# Mutating a minibinder against a bacterial protein tyrosine phosphatase

Target, a bacterial protein tyrosine phosphatase: MEAHVTARGTILFVCSGNTCRSPLAAALAAARWEGRPPCASAGLDAVPGCPATAESCDQARDRGLDLSRHRSRPLDAALLLGADWVLLMTPDQLARFRARFPGHAGRVGLLGLPGVDLASSVDTAAGVDAGAAETVDDPYRAGTTTAYARMADQVERLVAAWTAELRGRNAP

Starting binder: SEEAELEAKRRALERALALKLDAARRGEDSRSRLRAELRFAMEFFREEGLAERSPEIHEQLRELARILGMEDEFRRELER

Modelled complex:
């Protein structure tokens, strides 16, 4: 399958700290899409300059990817300017995103709800709400190899589902 | 550095505006969404202090405002 995803900018993966979930998601997507479109990550609560957790780095390495150069960054207006999609991990993060960036008019979704643009709706456009999303839980609280592996498998599957949704919208 | 950070913001805005101008000229995107995106971009341009060293970006914003029928708003926000 060719990495034939059409976007008008970066696909931006957002979690809270930008050290566990979103760096791995961005790396998995970039690999699957061969860098087209560009992928990036940020955090709603990120402290700038932190490395990805050792556990997320391990999960990336097990999949042939390298997160060792990742440094966390807070989500800001500059990142949003270049984004075609902003993909959050949980409905709570989506609510916090909307409160913090009410002027954002780009496409916003949940990683766990592939293909659904939630920015143009008051929760129920097209009959689907944020509550239907598969939540990508923070593996940091459990801190176990198993929790991180489950998150990594989940993210990989969801990125594959997003690939199908984005390609299908532009297939001839 | 602060200078490198400012340059990165300038390049990000320039790239984003090029894509938005292309979309506006082709009529391939919602006019109301492009207008909202222009407002967001104008606010970013103003608040980050990019005006003095970004004549190309100022022209991109002016042209997008012209295509989208927002010239009066553009003048109020960016030309004092």
């Amino acid at each position: 399958m060719e990495a034939h995803v059409t976007a008008r900018g970066t696909i931006l993966f957002v979690c809270s700290g930008n050290t566990c979930r979103s760096p791995l998601a961005a790396a998995l997507a970039a690999a699957r899409w061969e860098g087209r479109p560009p992928c990036a990550s940020a955090g709603l609560d990120a402290v700038p300059g932190c490395p990805a957790t050792a556990e997320s780095c391990d999960q990336a390495r097990d999949r042939g990817l390298d997160l060792s150069r990742h440094r966390s960054r807070p989500l800001d207006a500059a990142l949003l300017l270049g984004a075609d999609w902003v993909l959050l991990m949980t409905p709570d993060q989506l609510a916090r995103f909307r409160a913090r960036f009410p002027g954002h008019a780009g496409r916003v979704g949940l990683l766990g709800l592939p293909g659904v643009d939630l920015a143009s709706s008051v929760d129920t456009a097209a009959g689907v709400d944020a509550g239907a999303a598969e939540t990508v839980d923070d593996p940091y609280r459990a801190g176990t190899t198993t929790a991180y592996a489950r998150m990594a498998d989940q993210v990989e599957r969801l990125v594959a589902a997003w690939t199908a949704e984005l390609r299908g919208r532009n297939a001839p | 550095s602060e200078e490198a950070e400012l340059e990165a913001k300038r390049r990000a805005l320039e790239r984003a505006l090029a894509l938005k101008l292309d979309a506006a000229r082709r009529g391939e995107d919602s006019r109301s969404r492009l207008r909202a995106e222009l407002r967001f971009a104008m606010e970013f341009f103003r608040e980050e202090g990019l005006a003095e060293r970004s004549p190309e970006i100022h022209e991109q914003l002016r042209e997008l405002a012209r295509i989208l029928g927002m010239e009066d708003e553009f003048r109020r926000e960016l030309e004092r």

All structures and binding outcomes here are computational predictions, and none has been measured.

1. The binder mutations E37M, F40W and A41W are strongly disfavored by the calculation. In the starting binder, Phe40 on the second helix rests against target Ala77, Leu80, Leu81 and Gly103, while Glu37 and Ala41 only graze the target. The mutant cannot be placed reliably. Crowding by the tryptophans is plausible, but the mutations cannot be separated.

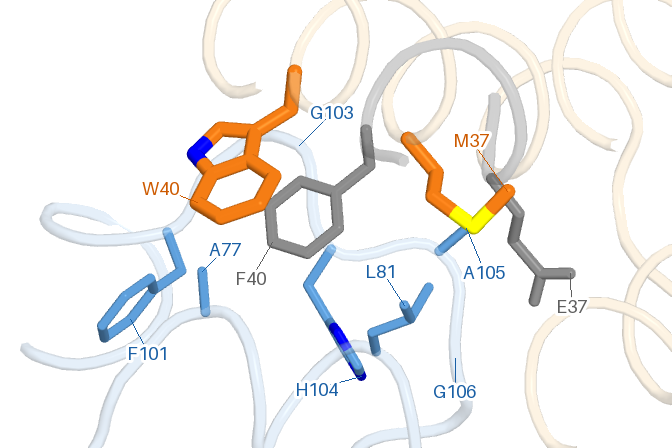
F40W and E37M near target Leu81, Phe101 and Ala105, with old side chains gray, new ones orange and target residues blue. These views use one predicted model apiece and draw its polar contacts as dashes; a bond that most other predictions lack is treated as absent in the text.

2. A16I with E37H gives a much poorer predicted binder. Ala16, on the binder's first helix, lies against target Leu81, and a branched isoleucine may not fit there. No dependable binding mode emerges, however, and His37 could equally be responsible. The starting binder remains the working design.

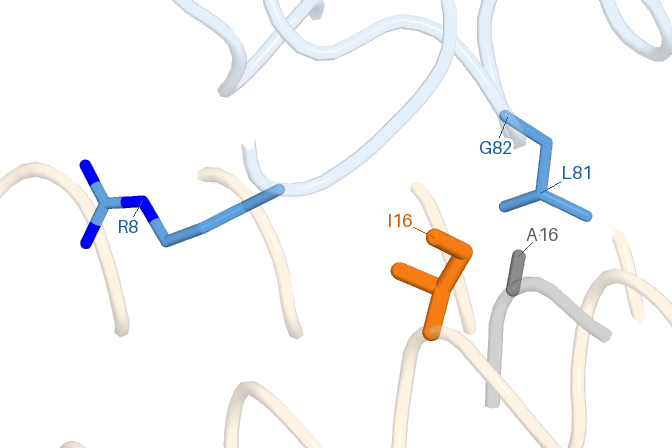
A16I with target Arg8, Leu81 and Gly82.

3. With A12T, L19M and E37D, the modelled interaction gets much stronger. All three binder positions previously made only glancing contact. Now Thr12 hydrogen-bonds to target Arg73 and nestles against Ala78 and Leu79, suiting a small side chain with both a hydroxyl and a methyl group. Met19 reaches target Gly82, and Asp37 meets Leu81. Binder Glu5, Phe40 and Phe44 gain target Pro48, Phe101 and Asp76, respectively, while binder Leu13 and Phe44 lose their hold on Leu81. This mutant becomes the working design.

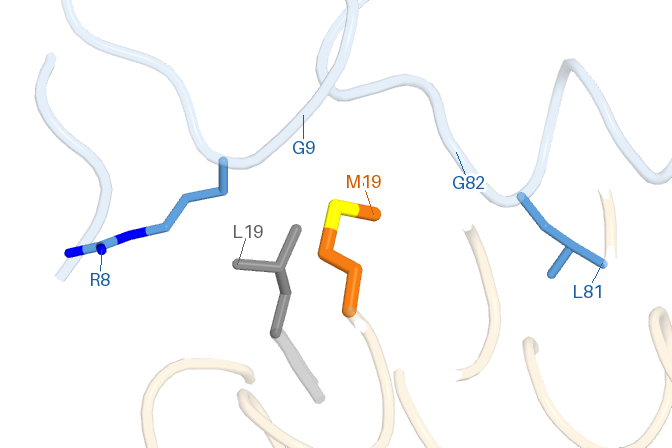
L19M with target Arg8, Gly9, Leu81 and Gly82.

4. Adding A8E and E28L is favored by the calculation. Binder Ala8 had no consistent partner, whereas Glu8 lies along target Arg73 and forms a salt bridge with it. In the binder's loop, Leu28 gives up the salt bridge that Glu28 made with target Arg8. The new charge pair may be worth more than the old, though neither mutation is tested alone. Both are kept.

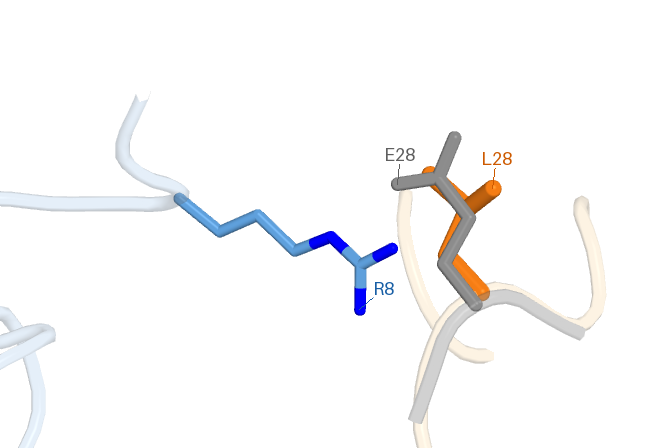
E28L with target Arg8.

5. E8Q and A36W make the modelled interaction far weaker. Gln8 still touches target Arg73 but lacks the charge for a salt bridge. Ala36 hardly reached the target, while Trp36 presses against Gly103 and His104. Binder Phe40 loses target Leu81, Phe101 and Gly103, suggesting that the tryptophan displaces it. New contacts from the first helix to Leu81 do not make up the loss, and both mutations are dropped.

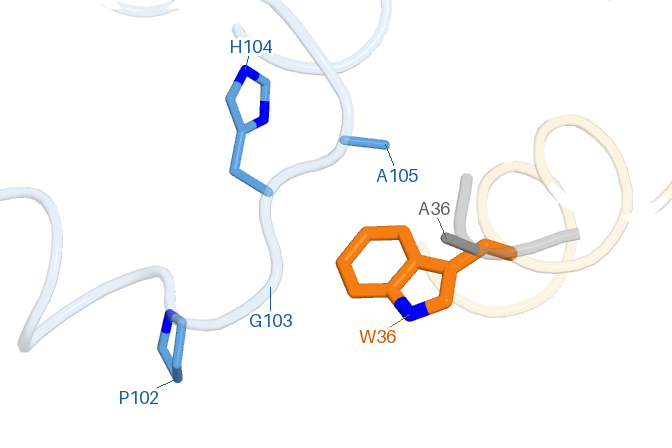
A36W with target Pro102, Gly103, His104 and Ala105.

6. D37E alone yields a much poorer predicted binder. Either acid touches target Leu81, but with glutamate, binder Phe40 loses target Phe101. The charge is unchanged, so the extra methylene probably disturbs how the second helix sits. This reversal also suggests that E37D contributed to the gain in mutant 3. Asp37 stays.

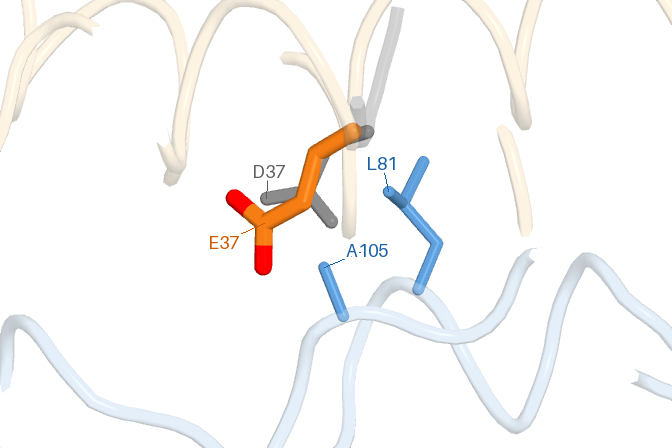
D37E with target Leu81 and Ala105.

7. D29M produces a better predicted binder. In the working design, loop residue Asp29 only brushes target Arg8, and Met29 has no persistent target contact at all. The contacts do not explain the improvement. Met29 joins the working design.

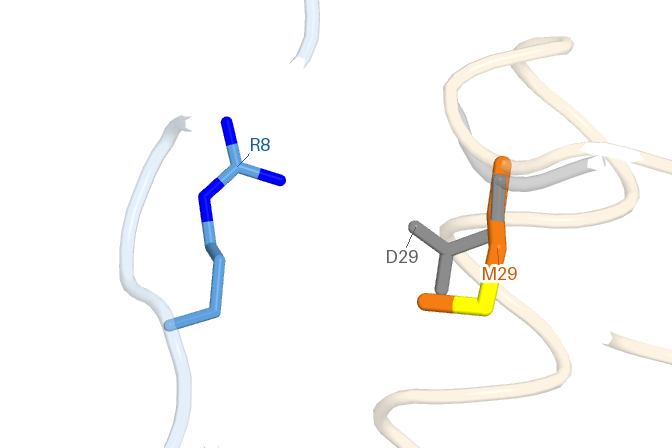
D29M with target Arg8.

8. The calculation strongly disfavors T12W, D37Y and F40Y together. Tryptophan removes the hydroxyl that binder Thr12 offers target Arg73, and Tyr37 puts a ring where even glutamate fared badly. Tyr40 adds a polar group at a largely nonpolar site, where Phe40 touches target Ala77, Leu80, Leu81, Phe101, Gly103 and His104. Any of these could matter, but the mutant has no trustworthy placement to inspect, and it is set aside.

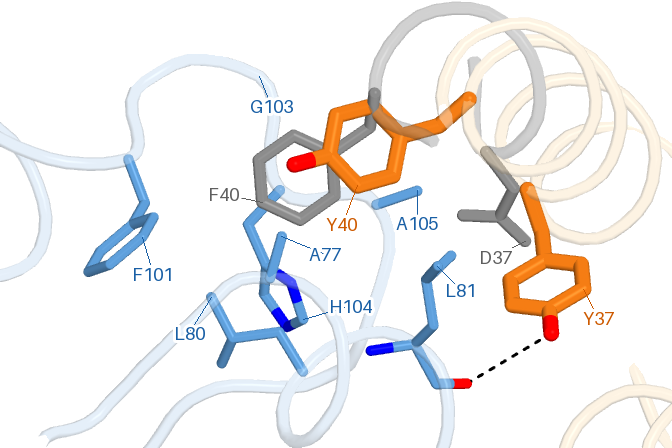
F40Y and D37Y with target residues including Leu80, Leu81, Phe101 and His104.

9. For L13M, R33M and F44N, the modelled interaction is much weaker. In the working design, Leu13 is peripheral, Arg33 leans on target Ala105, and Phe44 covers target Asp76, Ala77 and Ala78. Replacing that ring with a small polar amide is a likely cost, although the mutant's position is too uncertain to confirm it. None is kept.

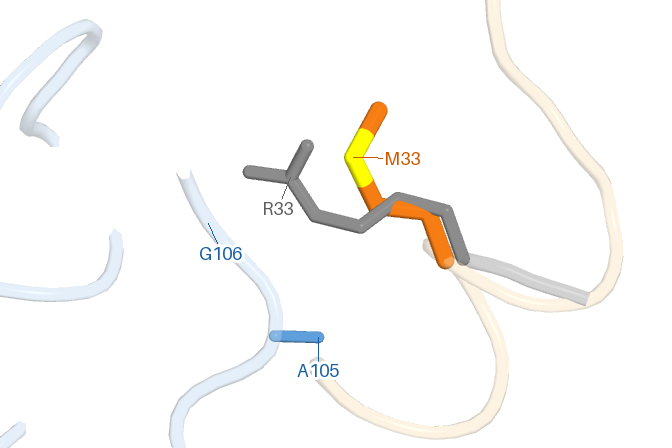
R33M, overlaid on the working design's pose, with target Ala105 and Gly106.

10. K20W, F40W and A41E are heavily disfavored by the calculation. All three original binder residues touch target Leu81, and Lys20 also hydrogen-bonds to its backbone. The mutations bring bulkier rings and a negative charge around this leucine, which may leave it poorly accommodated. The prediction settles on no clear complex, and the working design stands.

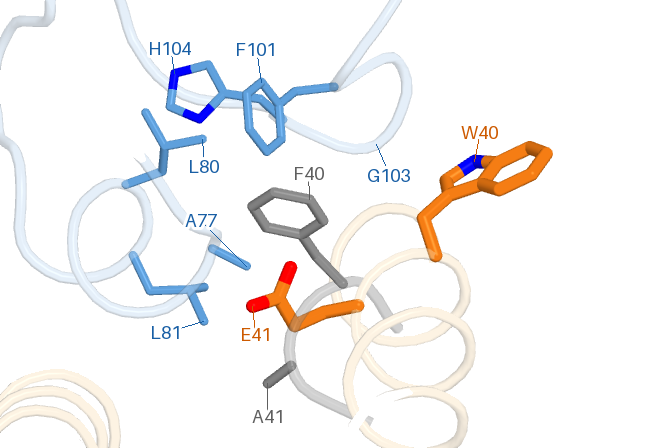
F40W and A41E, overlaid on the working design's pose, with target Ala77, Leu80, Leu81 and Phe101.

11. Combining T12I, D37Y and F44E makes a far poorer predicted binder, so none carries forward. Ile12 cannot make threonine's hydrogen bond to target Arg73 and only skims Leu79 and Gly82. Glu44 retains just Ala77 from the target patch that Phe44 covered. The binder shifts, and its Glu5, Glu8 and Ala16 lose contacts. Tyr37 does hydrogen-bond to the backbone of target Leu81, and binder Lys9 pairs with target Asp76, so new polar bonds alone are no guarantee of improvement.

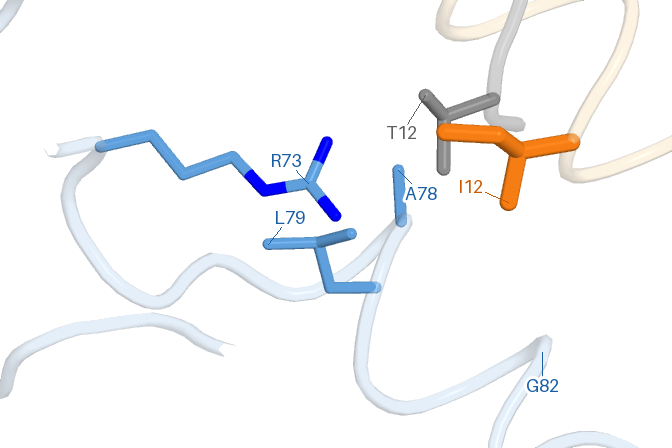
T12I with target Arg73, Ala78, Leu79 and Gly82.

12. The modelled interaction gets weaker with M19R and L28G. Binder Met19 lay against target Gly82, and Leu28 lightly touched target Arg8, but neither replacement holds a contact. Arginine may prefer solvent to the surface that methionine covered, and glycine may loosen the binder's loop. Both are discarded.

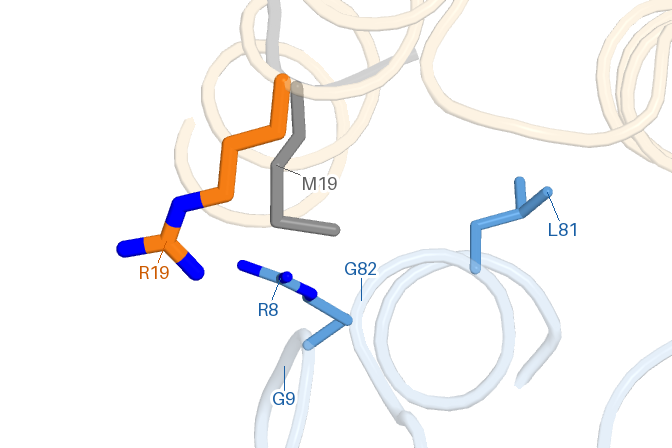
M19R with target Arg8, Gly9, Leu81 and Gly82.

13. E8Y plus F44W is strongly disfavored by the calculation and is not adopted. Tyr8 stays against target Arg73 but trades the salt bridge for a hydrogen bond. Trp44 keeps target Ala77 and Ala78 while losing Asp76. These changes look modest for so large a drop, and either the lost charge or the larger ring could contribute.

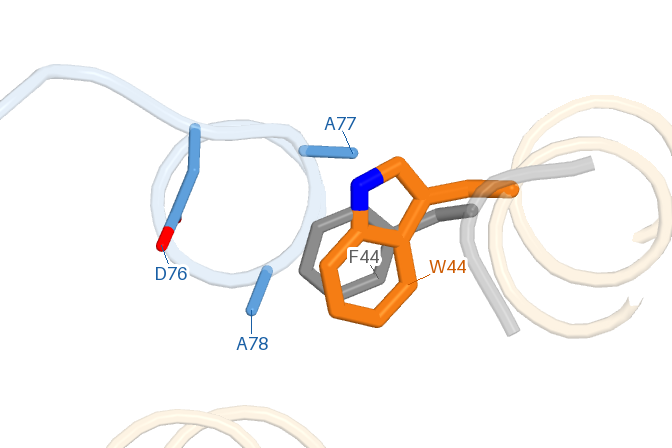
F44W with target Asp76, Ala77 and Ala78.

14. E5S, G27M and D37G result in a much poorer predicted binder. They shorten the side chain that reached target Pro48, enlarge a loop residue with no regular partner, and remove the side chain beside target Leu81. Glycine may also destabilize the second helix. With no reliable model of the complex, the cause stays open, and the working design is unchanged.

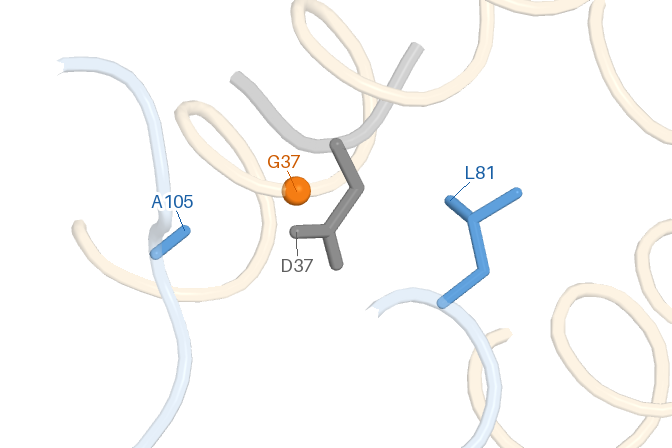
D37G with target Leu81 and Ala105.

15. E8W on its own weakens the modelled interaction. Like Glu8, Trp8 lies against target Arg73, but it cannot form the salt bridge. This suggests that negative charge matters here beyond simple contact, consistent with the glutamine and tyrosine in mutants 5 and 13. Glu8 is retained.

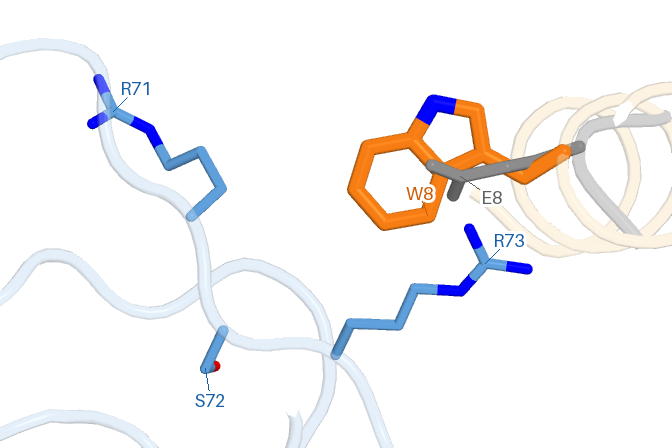
E8W with target Arg71, Ser72 and Arg73.

16. The mutant carrying G27R, R33T and A41M is a far poorer predicted binder. Arg27, like Gly27, finds no lasting partner, and Thr33 loses the contact Arg33 had with target Ala105. The binder docks differently, with Met41 against target Val47 where Ala41 met Leu81. Methionine may be too large for the original site, though it is not tested alone. The mutations are left behind.

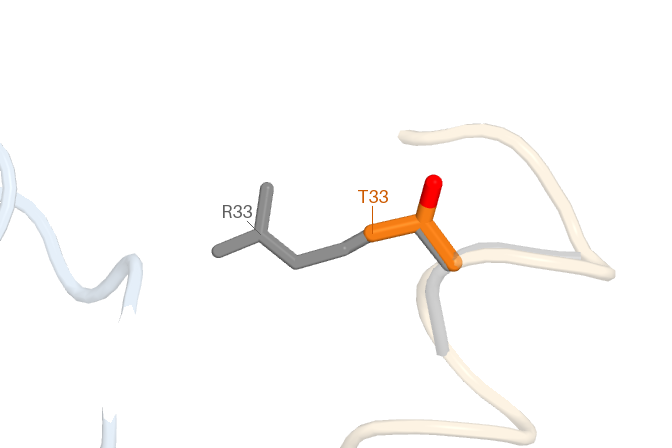
R33T, with the working design overlaid on the mutant's pose and no target residue near enough to draw.

17. L13N, A16K and L28G are sharply disfavored by the calculation. Binder Leu13 and Leu28 only fringe the target, but Ala16 sits directly against target Leu81, where a long, charged lysine seems ill suited. Asn13 could also weaken the first helix. No convincing complex is predicted, so these remain inferences, and none of the mutations is kept.

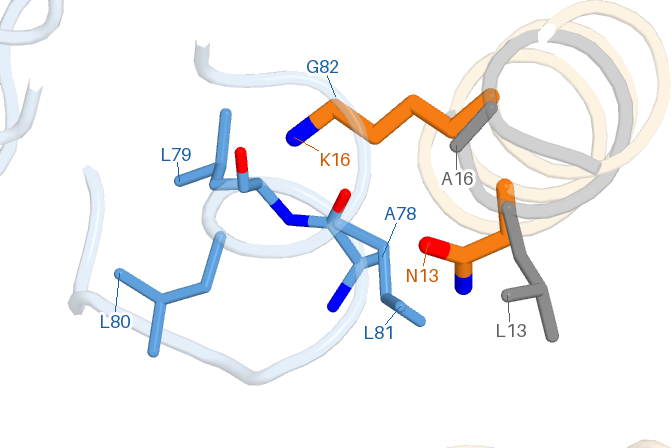
A16K and L13N, overlaid on the working design's pose, with target residues Ala78 through Gly82.

The best design overall is mutant 7, carrying A8E, A12T, L19M, E28L, D29M and E37D. It is a far better predicted binder than the start, and its interface is modelled with confidence.

Final binder: SEEAELEEKRRTLERALAMKLDAARRGLMSRSRLRADLRFAMEFFREEGLAERSPEIHEQLRELARILGMEDEFRRELER

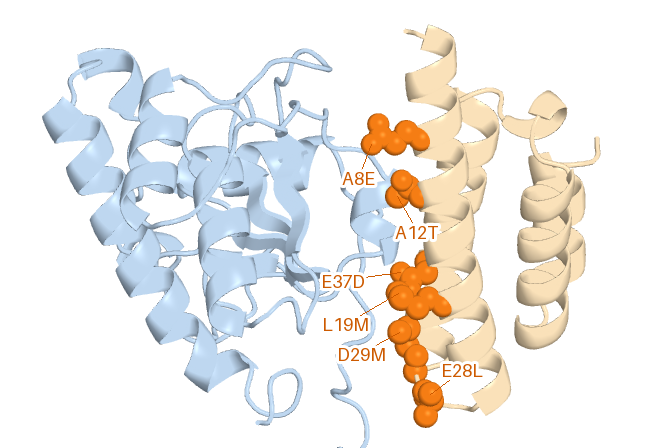
The final complex, with the target pale blue, the binder pale orange and side chains that differ from the start as orange spheres.

The predictions favor a binder that fits closely around the target's helix from Ala77 to Gly82, especially Leu81. That leucine is surrounded by small binder Ala16 and Ala41, short Asp37, the ring of Phe40, and Lys20, which hydrogen-bonds to its backbone. Phe40 also reaches target Phe101 and its loop, Phe44 covers Asp76 to Ala78, and Met19 covers Gly82. Beside this mostly nonpolar patch, target Arg73 favors an acid at binder position 8 and a small hydrogen-bonding residue such as Thr12. Salt bridges from the binder's loop to target Arg8 appear dispensable, with Leu28 and Met29 in the favored design.

The calculations argue most directly against lengthening Asp37 to glutamate or replacing Glu8 with tryptophan. They also discourage extra bulk at binder positions 12, 16, 36, 40 and 41, and replacing Phe44, though that evidence comes from combined mutations and is less certain for any one position.